# A minibinder for Donghicola arsenate reductase

The target was arsenate reductase from Donghicola.

Target sequence: MNILVLCAGNDARSILLESILNDLSPQRMTAYSAGPAPAESVPPAVLSLLEAQDQATADLEPKSWDAFTGVDAVPVDMVISLCDLSAYKAPKWPAGTPRGVWLTPDPVTEEAPLDQVYEILLRRAKAFLKHSFEIMDEGEANAALKRIGKL

Starting binder sequence: MSLLSLASAIATPREPVELVAISRAIDRAARGNGGGRAIRRLRRQHRRAYLAFLRRRRRRRRRRQ

In silico complex, binder last:
């Protein structure tokens, strides 16, 4: 199962959740991250936090969400947004693709403490892994994602 | 190959050819008695290969601009 995690800059929140998901359950899923307005780089503080958690950082970089469209893209089985992206024209994900909106405090523009952002995302990732999304229909998956987004 | 089969292949996202062997290895490991360590390694390898493909494609598109 391929999961695409979105935030506007793809430099903090979505990078954290990509790394957390790939660390916690690498045999069940592969997580990627992207955004509509990718930053130049991942902040060193984000990378240092992940390294302190013994999580891999080598392949973490900001990417345009256009990288996950077209005939050469890996299948996107689920999309999780970590901020309000309604101001951007999103790609058309495949019909029936589950969607979650997990609004998360912004460590860059709102200066939310990075460790608190990490703990929110870790809590949500653990709750996510308690569900069998592989056997859910779109409606069931969307409802579960909405509940997790309240954590 | 039927027209419906060809249309499905064109319209449905497909991974790059270079990743297909890794995806097949993941499927074999998941069906066998293979340990979770083997599946973890193969999924990490697949993700790294895809990200490398995206970087090469991005460089080619910049050269055309």
């Amino acid at each position: 199962m391929n999961i695409l995690v979105l935030c506007a800059g793809n430099d903090a929140r979505s990078i954290l959740l990509e790394s957390i998901l790939n660390d916690l359950s690498p045999q069940r899923m592969t997580a990627y991250s992207a955004g509509p307005a990718p930053a130049e780089s991942v902040p060193p503080a984000v990378l240092s936090l992940l390294e302190a958690q013994d999580q891999a950082t080598a392949d973490l970089e900001p990417k345009s969400w256009d990288a996950f469209t077209g005939v050469d893209a890996v299948p996107v089985d689920m999309v999780i947004s970590l901020c309000d992206l309604s101001a951007y024209k999103a790609p058309k994900w495949p019909a029936g693709t589950p969607r979650g909106v997990w609004l998360t405090p912004d460590p860059v523009t709102e200066e939310a403490p990075l460790d608190q952002v990490y703990e929110i995302l870790l809590r949500r990732a653990k709750a996510f892994l308690k569900h069998s999304f592989e056997i859910m229909d779109e409606g069931e998956a969307n409802a579960a994602l909405k509940r997790i987004g309240k954590l | 190959m039927s027209l419906l089969s060809l249309a499905s292949a064109i319209a449905t996202p497909r991974e790059p050819v270079e990743l297909v062997a890794i995806s097949r290895a993941i499927d074999r490991a998941a069906r066998g008695n293979g340990g979770g360590r083997a599946i973890r390694r193969l999924r990490r390898q697949h993700r790294r290969a895809y990200l490398a493909f995206l970087r090469r494609r991005r460089r080619r598109r910049r050269r055309r601009q």

All structures and binding outcomes here were predicted by computer, and none was measured.

## Helix 3 and the loop before helix 2

The first mutant carried Arg55→Tyr in helix 3 of the binder, where the arginine formed salt bridges with target Asp59 and Glu61. Against the starting design, which served as the reference, the change was predicted to be severely damaging. The model could no longer place the binder reliably. Losing a positive charge beside an acidic loop was a plausible cause.

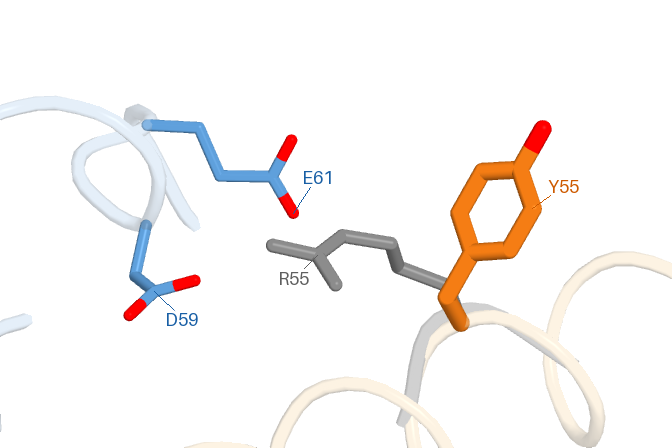
Arg55→Tyr beside target Asp59 and Glu61, with the old side chain in gray, the new one in orange and target residues in blue. These views use one predicted model apiece and draw its polar contacts as dashes; the description keeps to bonds found in a majority of the models.

Gly36→Pro altered the early part of helix 3, where the glycine only grazed target Gln27. The predicted effect was negative. Proline did rest against Gln27, so the contacts did not explain the loss, though its rigid ring may have constrained the backbone.

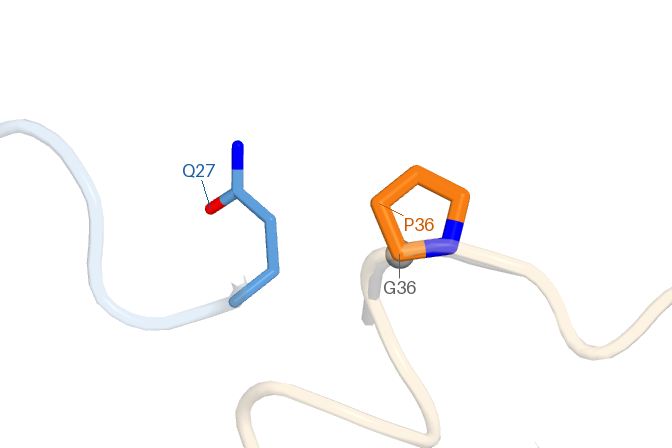
Gly36→Pro beside target Gln27.

Pro13→Ala lay in the loop before helix 2, where the proline brushed target Gly70, Val71, Ala73 and Pro75. This change was computed to be highly favorable, and the mutant became the reference. Alanine made no lasting contact itself, but binder Val20 now lay against target Asp72, Ala73 and Pro75, while binder Phe53 left Asp72. A more flexible loop may have let helix 2 settle onto the target.

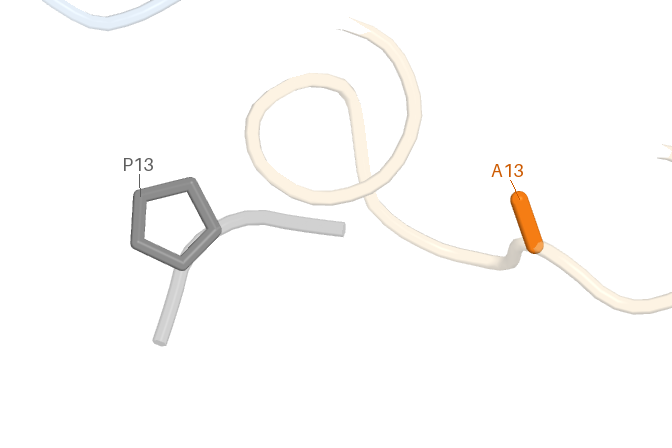
Pro13→Ala, with the old binder laid onto the new pose and no target residue close enough to be drawn.

## Around the target's Gln27 and Pro75 loops

Arg43→Thr replaced a helix 3 arginine that hydrogen-bonded to the backbone of target Gln27 and Arg28 and lay along those residues and Met29. The predicted effect was strongly negative. Threonine contacted only target Thr30 and was probably too short to reach the loop's backbone.

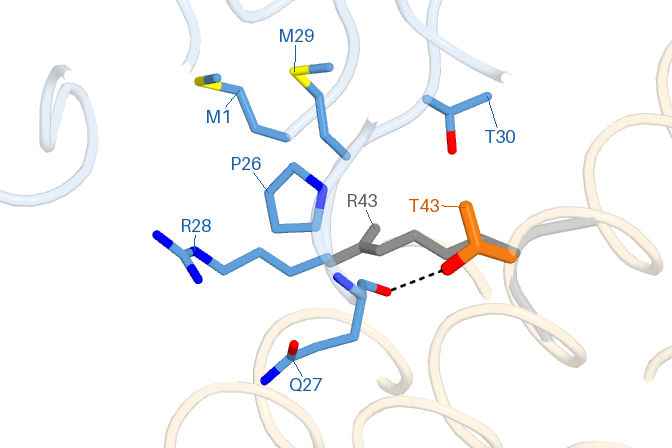
Arg43→Thr among target Met1 and Pro26 through Thr30.

Leu19→Phe/Val20→Ile/Gly36→Pro combined two changes in helix 2 with one in helix 3. Leu19 had no persistent target contact, Val20 sat against target Asp72, Ala73 and Pro75, and Gly36 skimmed target Gln27. The combination was predicted to be advantageous and became the reference, carrying Ala13 with it.

Phe19 lightly touched target Val74, Ile20 kept the valine's partners, and Pro36 leaned on Gln27. Larger nonpolar side chains may have filled the interface better, but no single change could be credited. Pro36 had been computed to be unfavorable alone in the starting design, so either its effect depended on context or the other changes outweighed it.

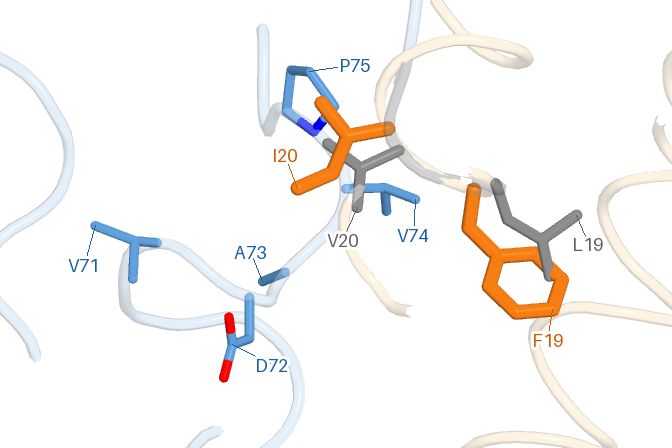
Val20→Ile and Leu19→Phe beside target Val71 through Pro75.

## The middle of helix 3

Arg43→Val/Tyr50→Phe/Leu51→Tyr changed three interface residues together. Arg43 hydrogen-bonded to the backbone of target Pro26, Gln27 and Arg28. Tyr50 lay against target Tyr32 and Val74 and bonded to the Val74 backbone, while Leu51 contacted target Tyr32 and Lys63. The mutant was computed to be highly unfavorable.

Val43 reached only target Thr30. Phe50, lacking a hydroxyl, lost the hydrogen bond but nestled among target Tyr32, Phe68, Ala73 and Val74. Tyr51 added hydrogen bonds to target Glu18 and the Ser33 backbone. Elsewhere, binder Arg57 paired with target Asp72, which binder Ile20 no longer touched. Given the threonine result, losing Arg43 could have been enough, leaving the other changes unresolved.

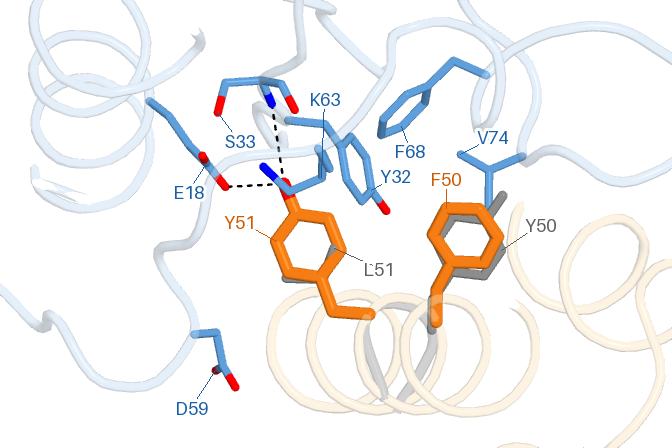
Tyr50→Phe and Leu51→Tyr among target Glu18, Tyr32, Ser33, Asp59, Lys63, Phe68 and Val74.

## The target-facing side of helix 2

Ser23→Tyr replaced a small residue that hydrogen-bonded to target Asn2. It was predicted to be very damaging, and no dependable binding pose emerged. An aromatic ring probably could not fit where serine had approached the target's first strand.

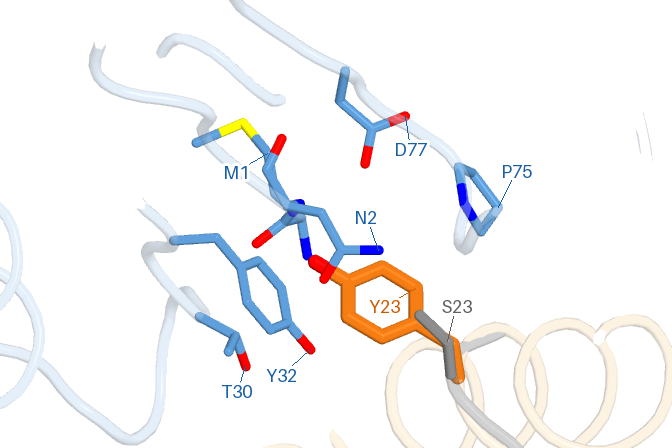
Ser23→Tyr laid onto the reference pose, near target Met1, Asn2, Thr30, Tyr32, Pro75 and Asp77.

Arg24→Lys exchanged one basic residue for another at a site that touched target Pro75 and formed a salt bridge with target Asp77. The change was predicted to be tolerated, with no clear gain, so the reference stayed. Lysine kept the Pro75 contact without the salt bridge, suggesting that a flexible, positive side chain sufficed.

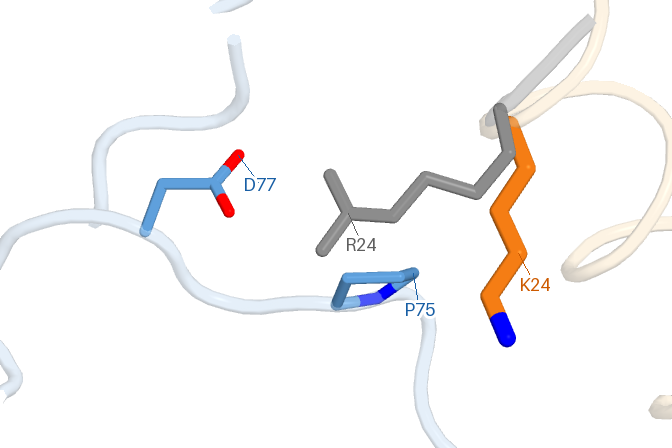
Arg24→Lys beside target Pro75 and Asp77.

## Helix 3 at the Pro26 and Glu61 loops

In Arg40→Met, the original arginine rested on target Pro26. The predicted effect was neutral, and the change was not kept. Methionine made the same contact, which implied that the nonpolar part of the side chain mattered more than its charge.

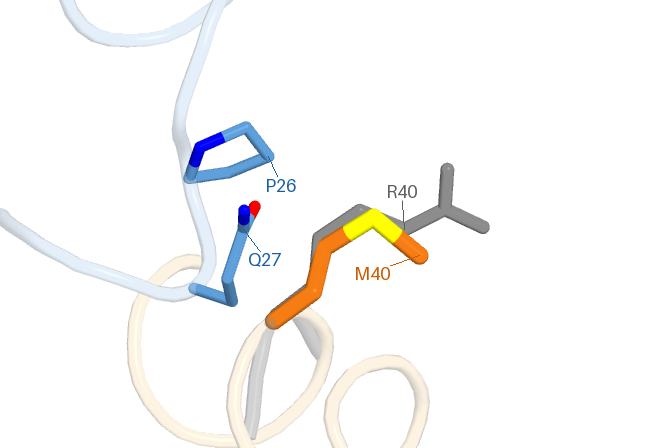
Arg40→Met beside target Pro26 and Gln27.

Arg48→Glu/Arg55→Ala/Arg57→Met removed three arginines from helix 3. Arg48 paired with target Asp59, Arg55 paired with target Glu61, and Arg57 had only glancing contact with target Ala67 and Asp72. Together they were computed to be strongly unfavorable, and the binder's placement became uncertain. Putting glutamate near Asp59 while removing positive charge probably spoiled the electrostatic match, although the individual effects could not be separated.

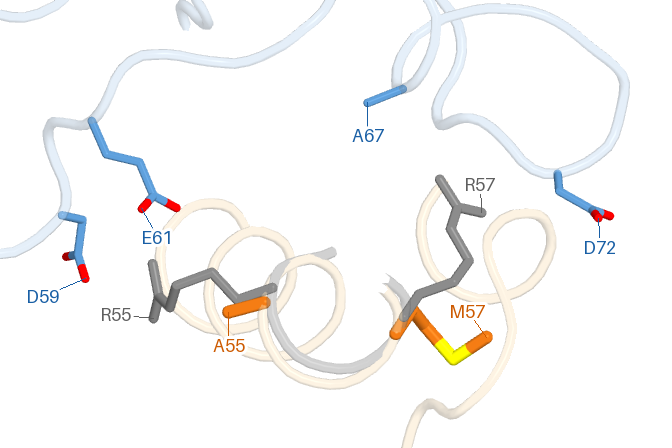
Arg55→Ala and Arg57→Met laid onto the reference pose, near target Asp59, Glu61, Ala67 and Asp72.

Arg55→Pro replaced the same partner of target Glu61 on its own. For this mutant the predicted effect was negative. Proline scarcely reached Glu61, and binder Arg58 also lost its salt bridge there. Farther away, binder Arg43 lost its packing against target Gln27, while new hydrogen bonds linked binder Ala30, Arg40 and Arg43 to target Gln27, Asp23 and Thr30, respectively. Lost charge pairing was again a likely cause, perhaps with some helix distortion, though the contacts did not show why proline cost less than tyrosine had in the starting design.

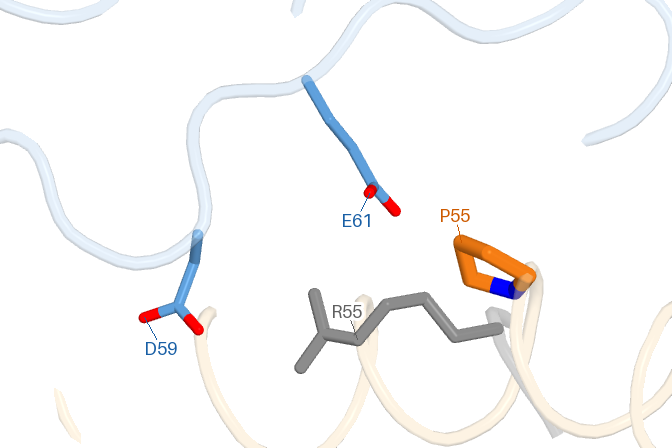
Arg55→Pro beside target Asp59 and Glu61.

## The Gln27 loop and the Asp77 edge

Arg43→Leu put a hydrophobic residue where arginine bonded to the backbone of target Pro26 through Arg28 and lay against target Gln27 and Met29. A large negative effect was predicted. Leucine only skirted target Pro26 through Thr30, and binder Ile39 lost contact with Gln27. Nonpolar bulk apparently could not replace a long side chain that donated hydrogen bonds.

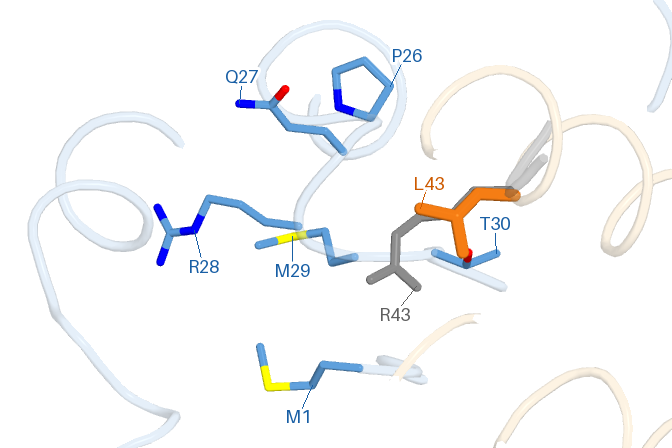
Arg43→Leu among target Met1 and Pro26 through Thr30.

Arg24→Val/Arg43→Gln/Arg55→Asn altered the arginines facing target Pro75 and Asp77, the Gln27 loop, and Glu61, respectively. This set was predicted to be highly damaging. Val24 hardly touched Pro75 and lost the Asp77 salt bridge. Gln43 still bonded to the Pro26 and Gln27 backbone but not to Arg28, and Asn55 made a hydrogen bond to Glu61 in place of the salt bridge. Binder Arg48 gained packing against target Asp59. Shorter, neutral residues seemed to be incomplete substitutes, but none could be blamed alone.

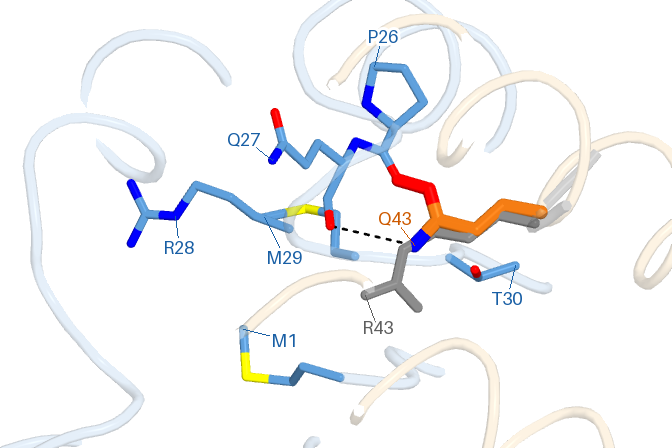
Arg43→Gln among target Met1 and Pro26 through Thr30.

Arg24→Tyr introduced a ring where arginine contacted target Pro75 and paired with target Asp77. The substitution was computed to be very unfavorable. Tyrosine still touched Pro75, but binder Ile20 no longer did, and binder Arg57 gained a salt bridge with target Asp72. Since lysine had also lacked the Asp77 bridge, the likelier causes were the missing positive charge or a stiff ring that displaced Ile20.

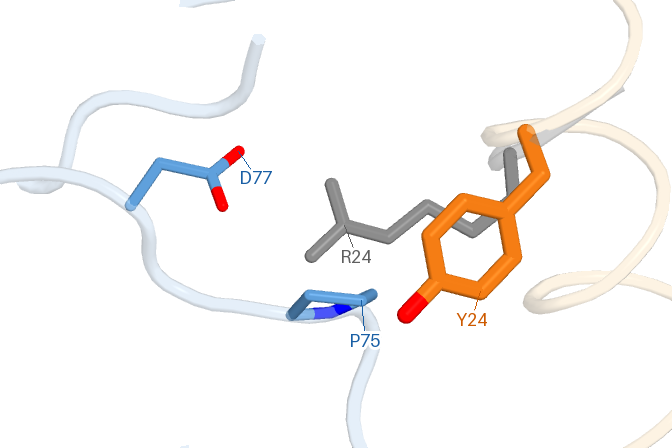
Arg24→Tyr beside target Pro75 and Asp77.

## Helix 3 over Asp59 and Tyr32

Arg48→His changed the salt-bridge partner of target Asp59. It was predicted to be tolerated, performing much like the reference, which was retained. Histidine lay against Asp59 and hydrogen-bonded to it, and binder Leu51 gained contact there too. A neutral hydrogen bond with added packing apparently made up for the ion pair.

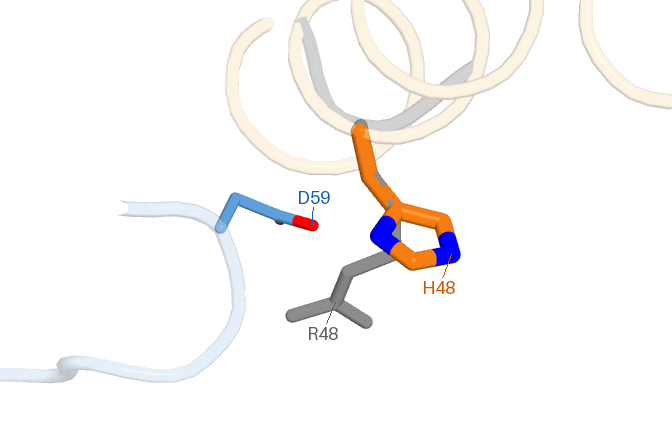
Arg48→His beside target Asp59.

Arg47→His/Ala49→Met/Phe53→His included two positions without lasting target contacts, Ala49 and Phe53. Arg47 formed a salt bridge with target Glu18, lay across target Thr30 and Tyr32, and bonded to the backbone of target Ala31. The mutant was computed to be unfavorable.

His47 kept the strand contacts and traded the salt bridge for hydrogen bonds to target Glu18 and Asn22, while Met49 and His53 stayed clear of the target. However, binder Arg48, Leu51 and Leu54 lost their contacts with target Asp59, Tyr32 and Ala67, respectively, and binder Arg44 paired with target Asp23. Helix 3 may have shifted, though the responsible change was not isolated.

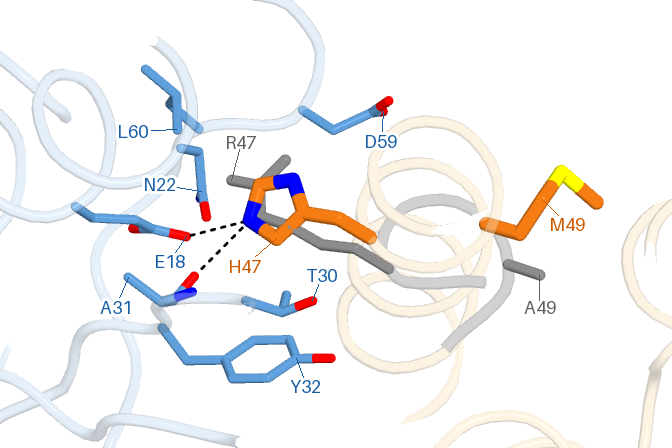
Arg47→His and Ala49→Met, shown with target Glu18, Asn22, Thr30, Ala31, Tyr32, Asp59 and Leu60.

## The whole interface

The best design carried Pro13→Ala/Leu19→Phe/Val20→Ile/Gly36→Pro. It had a confidently modelled interface and a strongly positive predicted effect relative to the start.

Final binder sequence: MSLLSLASAIATAREPVEFIAISRAIDRAARGNGGPRAIRRLRRQHRRAYLAFLRRRRRRRRRRQ

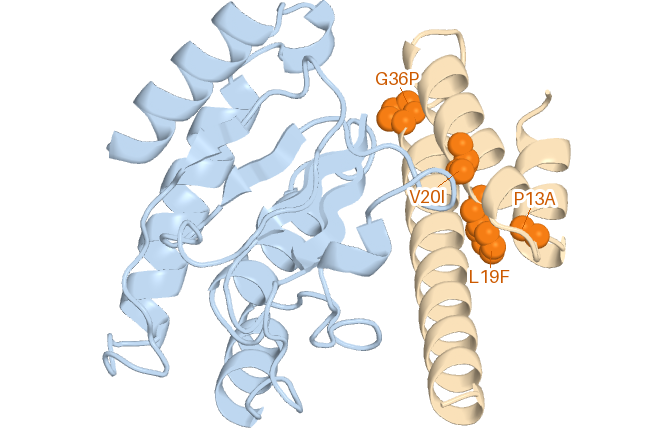
The final complex, with the target in pale blue, the binder in pale orange and the side chains that differ from the start as orange spheres.

On binder helix 3, the predictions favored Arg43 reaching the backbone of target Pro26 through Arg28, and Arg55 pairing with target Glu61. Between them, binder Arg47 met target Glu18, and binder Tyr50 and Leu51 covered target Tyr32, although these were never changed singly. Binder position 48 accepted arginine or histidine as a partner for target Asp59, and position 40 accepted arginine or methionine against target Pro26.

Around binder helix 2, the predictions favored alanine over proline at 13, a branched nonpolar residue at 20 against target Asp72, Ala73 and Pro75, a small polar serine at 23 beside target Asn2, and arginine or lysine at 24. They argued against tyrosine at binder positions 23 or 24, shorter side chains at 43, and removing the positive charge that faced target Glu61.